Client: The target is major sperm protein from Trichuris: MSASKGFGLLLVPTESLVIEGKAADTVEVQLVLKNSNDNIRLAYKVKPASPSLIRTQPVIGILEPQQSAVVTVRRMPYDPEQYSGNVTKLLVMSLPISGKVSEPKVFWATTEKEPVKNRISIKIVQT

The starting minibinder is: GKKYKLSFFVLTKSGKEYDVEFKTEKGEKEAYKLEKKVDELFEKELIKRGNSPKAFDNPEEIKKIFEELIKKQ

Structure prediction before any mutation:
């Protein structure tokens, strides 16, 4: 279990992902987010450090109490000469929200609260 | 007018992490679209400007690049 602090968001895996494949392929792995609270809703937002290389679906959402979401982490085809590094990161932000919040995009654009931030390293292995 | 938050996560080649925030007076939905567009443009700008993200281990330079990209939109 990760040292995730704050509002009860659990990540599986907690610290790192490995994505293996040919640079010309699209390769997908999964990240699971779970709201471990019984009574608290969570908004989440996923931010890759290298958005042309790593895309996620969903990018943003709401987790009801005890709900899980599977975030597909997609490594896009890339030119190895443009991307010489083999590590990047995802930032997963989360905050508790009231029952009236239904649009996570609006919530994240307007909230003044400081989110809990979970960082996940992504190791890129070219085959 | 009302301001909306733009938030960016930057990982430099040396491994430094920066959370960079700006505000815009464009509407709520436009703020989300702007954030996504600028995030993609920033990565392209890094490639265009240099051999390595290492040249951007300066948070003031990173902030300037984001400011320029936001203004153009």
């Amino acid at each position: 279990m990760s040292a995730s602090k704050g509002f009860g968001l659990l990540l599986v895996p907690t610290e790192s992902l490995v994505i293996e494949g040919k640079a010309a392929d699209t390769v997908e792995v999964q990240l699971v987010l779970k709201n471990s609270n019984d009574n608290i809703r969570l908004a989440y937002k996923v931010k890759p450090a290298s958005p042309s290389l790593i895309r996620t679906q969903p990018v943003i959402g709401i987790l009801e109490p005890q709900q899980s979401a599977v975030v597909t982490v997609r490594r896009m085809p890339y030119d190895p000469e443009q991307y010489s590094g083999n590590v990047t990161k995802l930032l997963v932000m989360s905050l508790p929200i009231s029952g009236k919040v239904s649009e996570p995009k609006v919530f994240w654009a307007t909230t003044e609260k400081e989110p809990v931030k979970n960082r996940i390293s992504i190791k890129i292995v070219q085959t | 007018g009302k301001k909306y938050k733009l938030s960016f996560f930057v990982l430099t080649k040396s491994g430094k992490e920066y959370d960079v925030e700006f505000k815009t007076e464009k509407g709520e939905k436009e703020a989300y679209k702007l954030e996504k567009k600028v995030d993609e443009l920033f990565e392209k700008e890094l490639i265009k400007r240099g051999n390595s993200p290492k040249a951007f281990d300066n948070p003031e330079e990173i902030k300037k690049i984001f400011e320029e990209l936001i203004k153009k939109q």

Consultant: Every structure and binding outcome here comes from computation, not from experiment.

Client: How does the binder fare with Y4F+F8L+Y32E?

Consultant: Predicted binding is weaker. On the binder's first strand, F4 rests against target A109 and T110 as the tyrosine did, and position 8 still only grazes target K47. On its first helix, E32 adds a salt bridge to target K105. The contacts don't explain the loss, but a new charge pair evidently doesn't guarantee a gain.

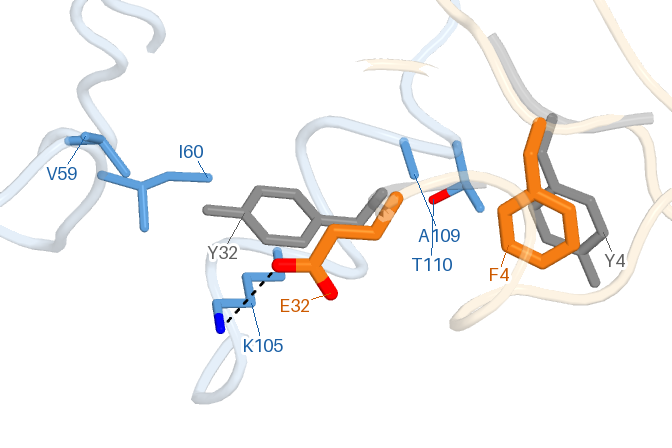
Y4F and Y32E near target A109, T110 and K105, with old side chains gray, new ones orange and target residues blue. These views use one predicted model apiece and draw its polar contacts as dashes; the text follows the consensus of the predictions, so the two can differ.

Client: What about E28A+Y32F+E43D, all in the first helix?

Consultant: That candidate is a large predicted loss, with no reliable placement on the target. In the incumbent, still the starting design, E28 brushes target V106 and Y32 leans on K105. Binder E43 lies against the target's S50–S52 loop and Y83, hydrogen-bonding to S52 and Y83. Aspartate may be too short there, though the three substitutions can't be separated.

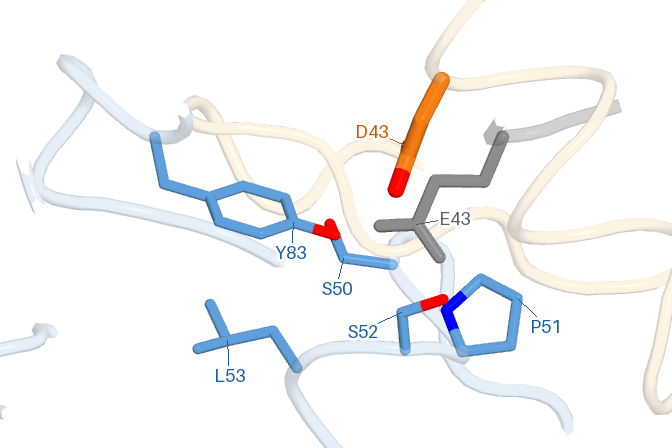
E43D, overlaid on the earlier pose, beside target S50, P51, S52 and Y83.

Client: And K5S+E43Y?

Consultant: It comes out behind in the prediction. Binder S5 keeps the backbone hydrogen bond to target A109, but loses the lysine's packing there and its bond to the T111 backbone. Y43 still covers the target loop, without glutamate's hydrogen bonds or its contact with Y83. Either loss could matter.

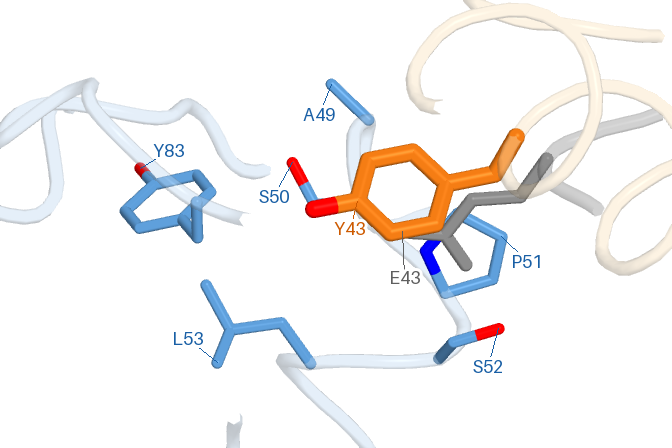
E43Y beside target S50, P51, S52 and Y83.

Client: What does E17K+E43T do?

Consultant: Predicted affinity falls sharply, and the binding pose is uncertain. E17, on the binder's second strand, normally forms salt bridges with target K89 and R119, so a lysine would face like charges. Threonine at 43 probably also lacks the reach for glutamate's hydrogen bonds.

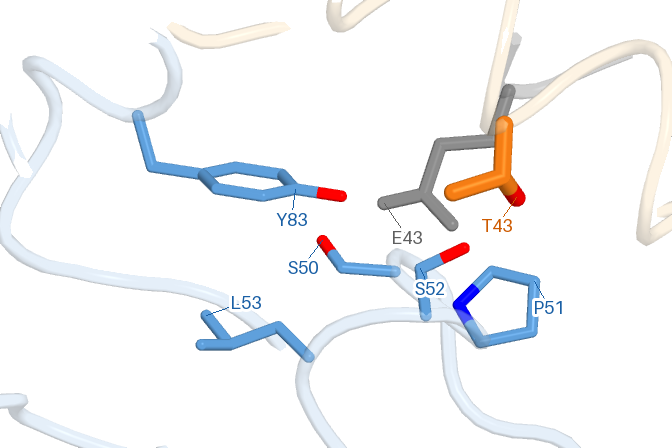
E43T, overlaid on the earlier pose, near target S50, P51, S52 and Y83.

Client: How about K5L+E43N?

Consultant: Predicted binding is far weaker, with no trustworthy arrangement of the complex. Leucine can't donate lysine's hydrogen bond to target T111. Asparagine is shorter than glutamate and uncharged, which may suit target S52 and Y83 less well.

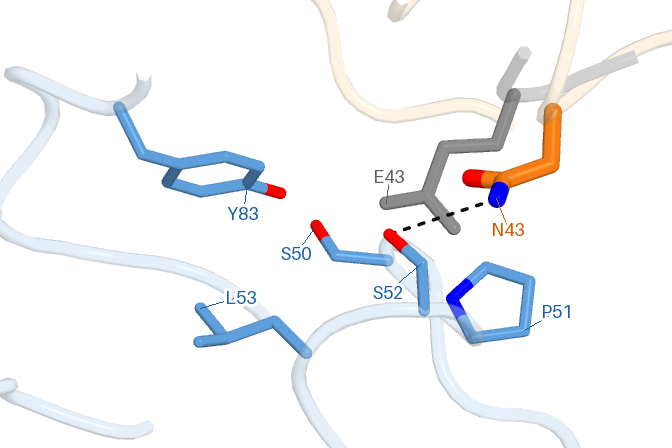
E43N with target S50, P51, S52 and Y83.

Client: And K5L alone?

Consultant: It is predicted to destabilize the complex. L5 retains both the backbone bond and the packing with target A109, but the bond to T111 goes. Serine lost that too, which suggests lysine's polar tip is useful. The setback is milder than the previous one, so E43N probably added damage there.

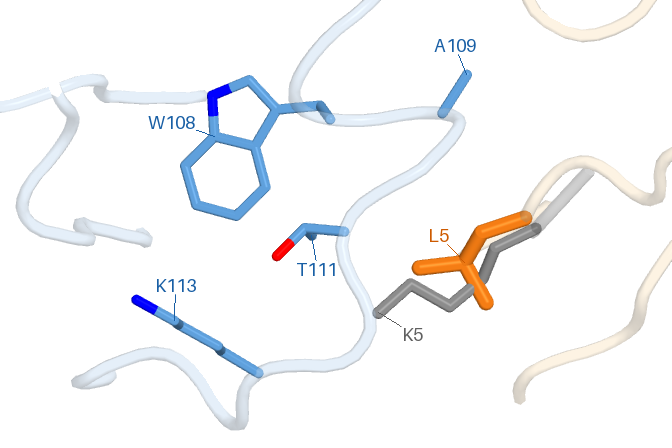
K5L next to target A109 and T111.

Client: What happens with F9D?

Consultant: Predicted affinity drops steeply, and no convincing pose emerges. From the binder's first strand, F9 nestles among target K47, A49, K89 and L91. Lysines have long hydrocarbon stems, so this patch can be greasy despite its positive charges. A small carboxylate probably can't replace the ring that covers it.

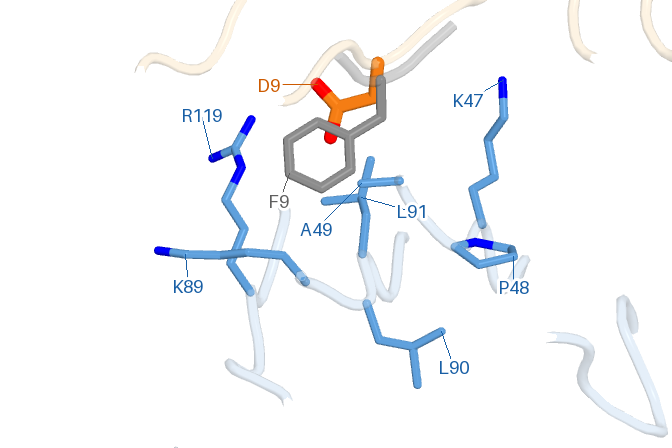
F9D among target K47, A49, K89 and L91.

Client: What about K13R, in a binder loop?

Consultant: Predicted binding is essentially unchanged. The lysine just skims target S84, and arginine hydrogen-bonds to it. An exposed bond competes with water and may add little. The starting design remains the incumbent.

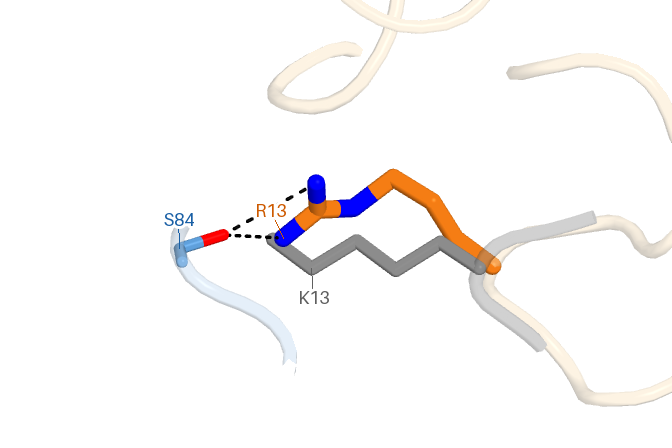
K13R beside target S84.

Client: And L11V+E17L+Y32R?

Consultant: This one falls far behind in the prediction, without a dependable pose. Valine shortens the binder side chain lying on target T88 and K89. Leucine at 17 can't form the salt bridges to target K89 and R119, and arginine at 32 brings positive charge toward target K105. Any of these could contribute.

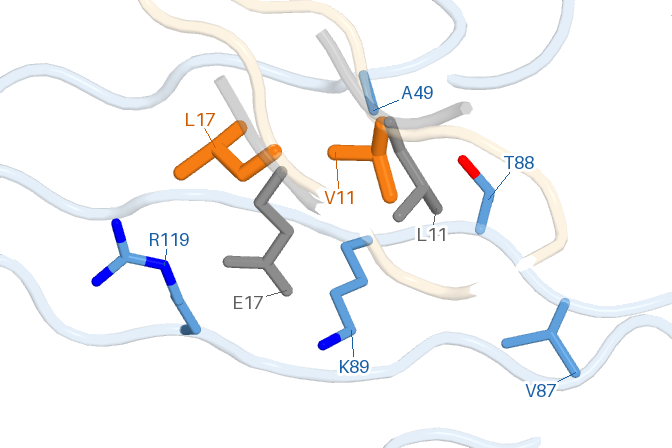
L11V and E17L, overlaid on the earlier pose, near target T88, K89 and R119.

Client: How does E43K+I47S fare?

Consultant: It brings a heavy predicted loss, and the binder's placement is unclear. Lysine can't accept hydrogen bonds from target S52 and Y83 as glutamate can. Binder I47, further along the helix, only brushes target Q82 and Y83, so I suspect position 43 more, though neither substitution is isolated.

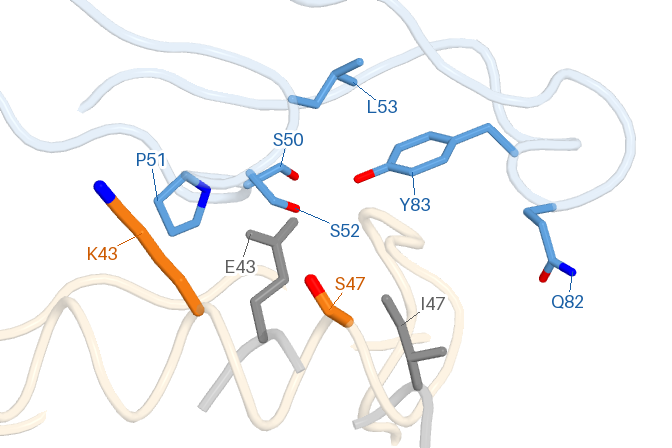
E43K and I47S near target S50, P51, S52, Q82 and Y83.

Client: What about Y32F+E40I?

Consultant: Predicted binding is stronger, and this becomes the incumbent. F32 leans on target K105 as the tyrosine did. Binder E40 had no consistent partner, whereas I40 sits against target P51, whose nonpolar ring suits isoleucine. That is a plausible source of the gain, but removing the hydroxyl at 32 may also help.

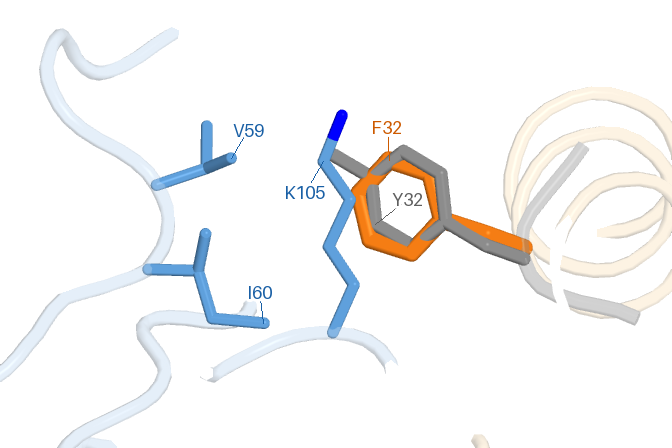
Y32F with target V59, I60 and K105.

Client: And adding K36Q?

Consultant: Predicted affinity rises, so it is carried forward too. The lysine, in the binder's first helix, made no lasting contact. Glutamine lightly touches target V59, and binder K5 regains packing on target A109. Such small changes explain little, though shedding positive charge near a lysine-rich surface may help.

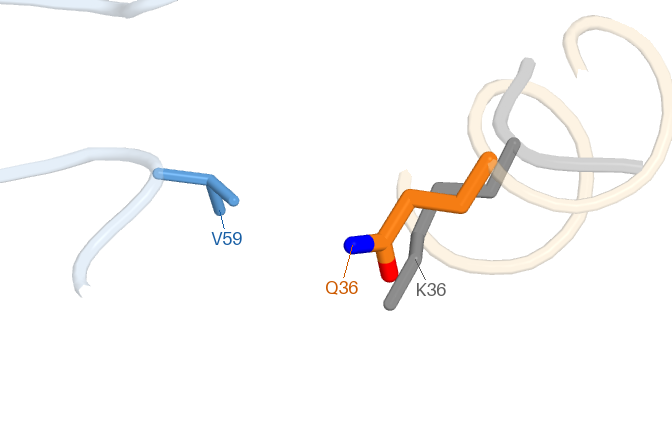
K36Q near target V59.

Client: What does S7L do to that incumbent?

Consultant: It is predicted to destabilize the complex severely, leaving the pose in doubt. S7, on the binder's first strand, makes a hydrogen bond with target K47 that involves backbone. A bulkier side chain might disturb how the strand settles there.

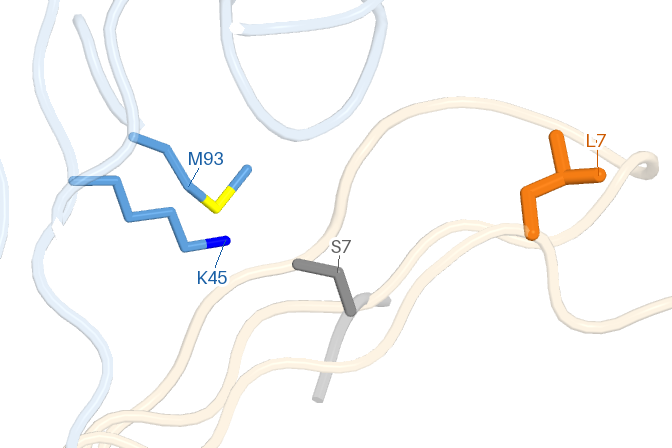
S7L, overlaid on the earlier pose, near target K45 and M93.

Client: And S7L+K29E?

Consultant: Predicted binding is again far weaker. Here L7 keeps the bond to target K47 and reaches M93. E29, replacing a binder helix lysine that had no regular partner, forms a salt bridge with target K105. These contacts look favorable and don't account for the loss, but S7L alone does similar harm, making it the likely cause.

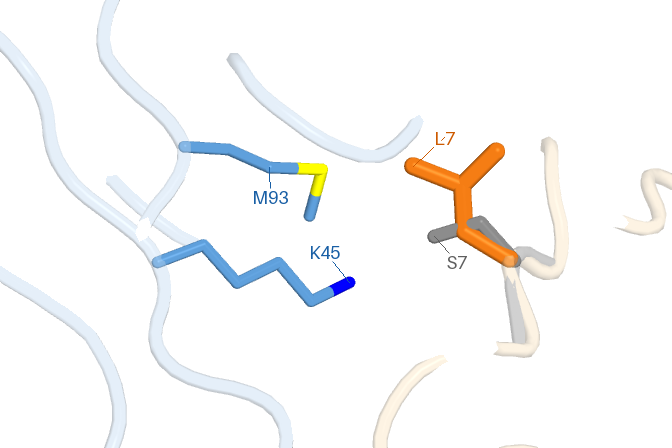
S7L alongside target K45 and M93.

Client: How about L11R+E17H+I47L?

Consultant: The result is a predicted loss. Binder R11 trades contact with target K89 for packing on A49, and hydrogen-bonds to the backbones of A49 and V87. Binder F9 gains contact with target L90 and R119. However, H17 lacks the salt bridges to target K89 and R119, and L47 loosens against Q82. Binder K5 and D19 also stop packing on target A109 and K117, respectively. The missing charge pairs may outweigh the additions.

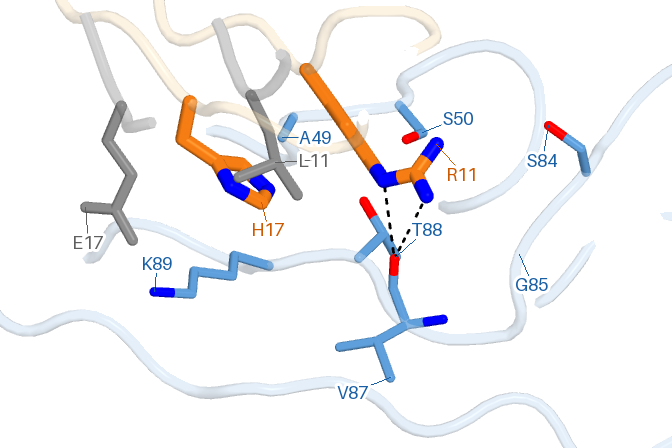
L11R and E17H around target A49, V87, T88 and K89.

Client: What about E28A+E43D?

Consultant: It comes out well behind in the prediction. Alanine removes a like-charge encounter with target E103, but loses touch with V106. D43 keeps a hydrogen bond to target S52 while losing the packing there and the bond to its backbone. Elsewhere, binder K5 loses its backbone bond and packing with target A109, and binder E17 no longer packs on target K89. The shorter acid may shift the whole binder.

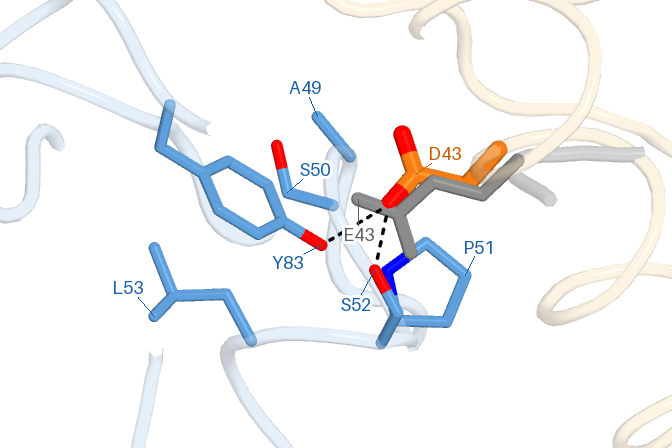
E43D against target S50, P51 and S52.

Client: And S7L+E43D?

Consultant: Predicted affinity falls. L7 keeps its bond to target K47 and touches M93, and this time D43 preserves the incumbent's contacts with the target loop. The contacts offer no explanation. The loss is also smaller than with S7L alone, so these effects don't simply add up.

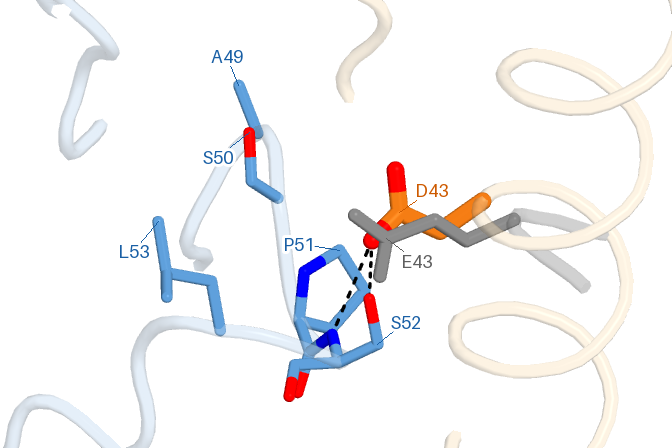
E43D by the target loop containing S50, P51 and S52.

Client: How does D19E+E28A+K29E fare?

Consultant: It comes out ahead in the prediction and becomes the incumbent. E19, on the binder's second strand, keeps the packing and salt bridge with target K117 but gives up the bridge to R119. A28 escapes the like charge of target E103 while still touching V106, and E29 both packs and pairs with target K105. Binder L11 gains contact with target A49, while binder E17 stops packing on target K89.

Better charge matching is a reasonable explanation, though no single substitution can take the credit. E28A and K29E both appeared in losing candidates, so a poor combination needn't condemn each member.

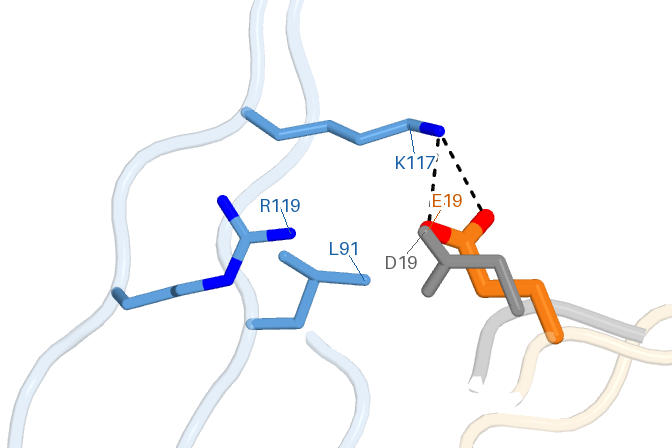
D19E with target L91, K117 and R119.

Client: What about K5L+E19D?

Consultant: That is predicted to destabilize the complex. L5 holds on to target A109 but again lacks the bond to T111. D19 keeps the salt bridge to target K117 and loses the packing against it. K5L was unfavorable by itself, so this doesn't establish that glutamate beats aspartate at 19.

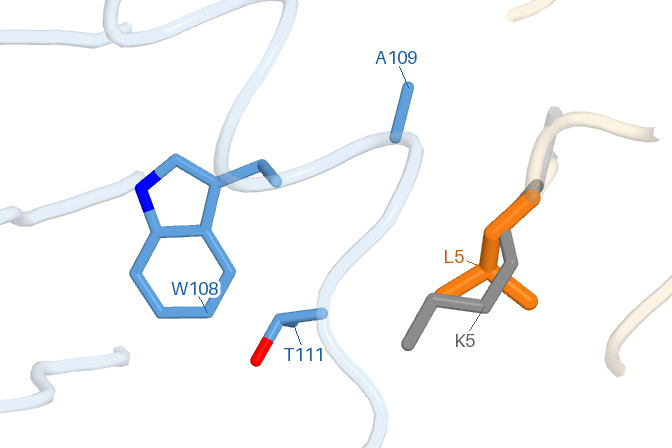
K5L beside target W108, A109 and T111.

Client: Which design is best overall?

Consultant: The one carrying D19E+E28A+K29E+Y32F+K36Q+E40I. Its predicted binding is far stronger than the starting design's, and its interface is modelled with confidence.

Its sequence is: GKKYKLSFFVLTKSGKEYEVEFKTEKGAEEAFKLEQKVDILFEKELIKRGNSPKAFDNPEEIKKIFEELIKKQ

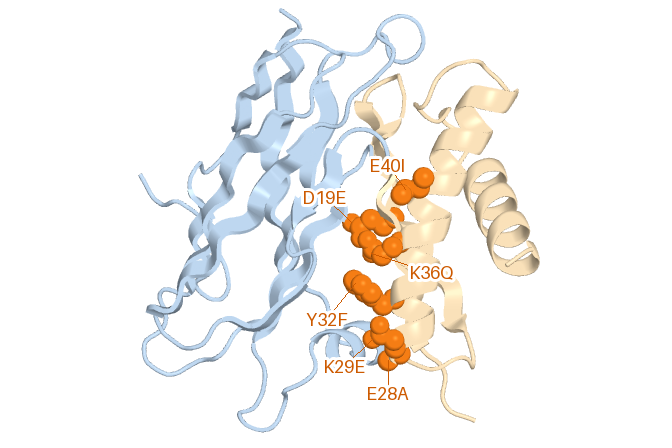
The final complex, with the target pale blue, the binder pale orange and side chains differing from the start as orange spheres.

Client: So what does this target want from a binder?

Consultant: The predictions favor nonpolar packing bordered by acids that meet the target's positive charges. On the binder's first strand, they favor aromatic F9 over target K47, A49, K89 and L91, with L11 alongside. They also favor a small serine at 7, and a lysine at 5 that reaches the target's T111 backbone while Y4 rests on A109 and T110. On the second strand, acids at 17 and 19 pair with target K89, R119 and K117.

Along the binder's helix, the favored arrangement has A28 on target V106, E29 paired with K105, F32 against V59, I60 and K105, and E35 paired with K45 and K47. Neutral glutamine is preferred to lysine at 36. Binder D39 and I40 meet target P51, and E43 hydrogen-bonds to target S52.

The clearest things to avoid are aspartate at 9 and leucine at 5 or 7, each a predicted loss on its own. Every candidate replacing E17 or E43 also falls behind in the predictions, though always alongside other substitutions, so both glutamates are best kept.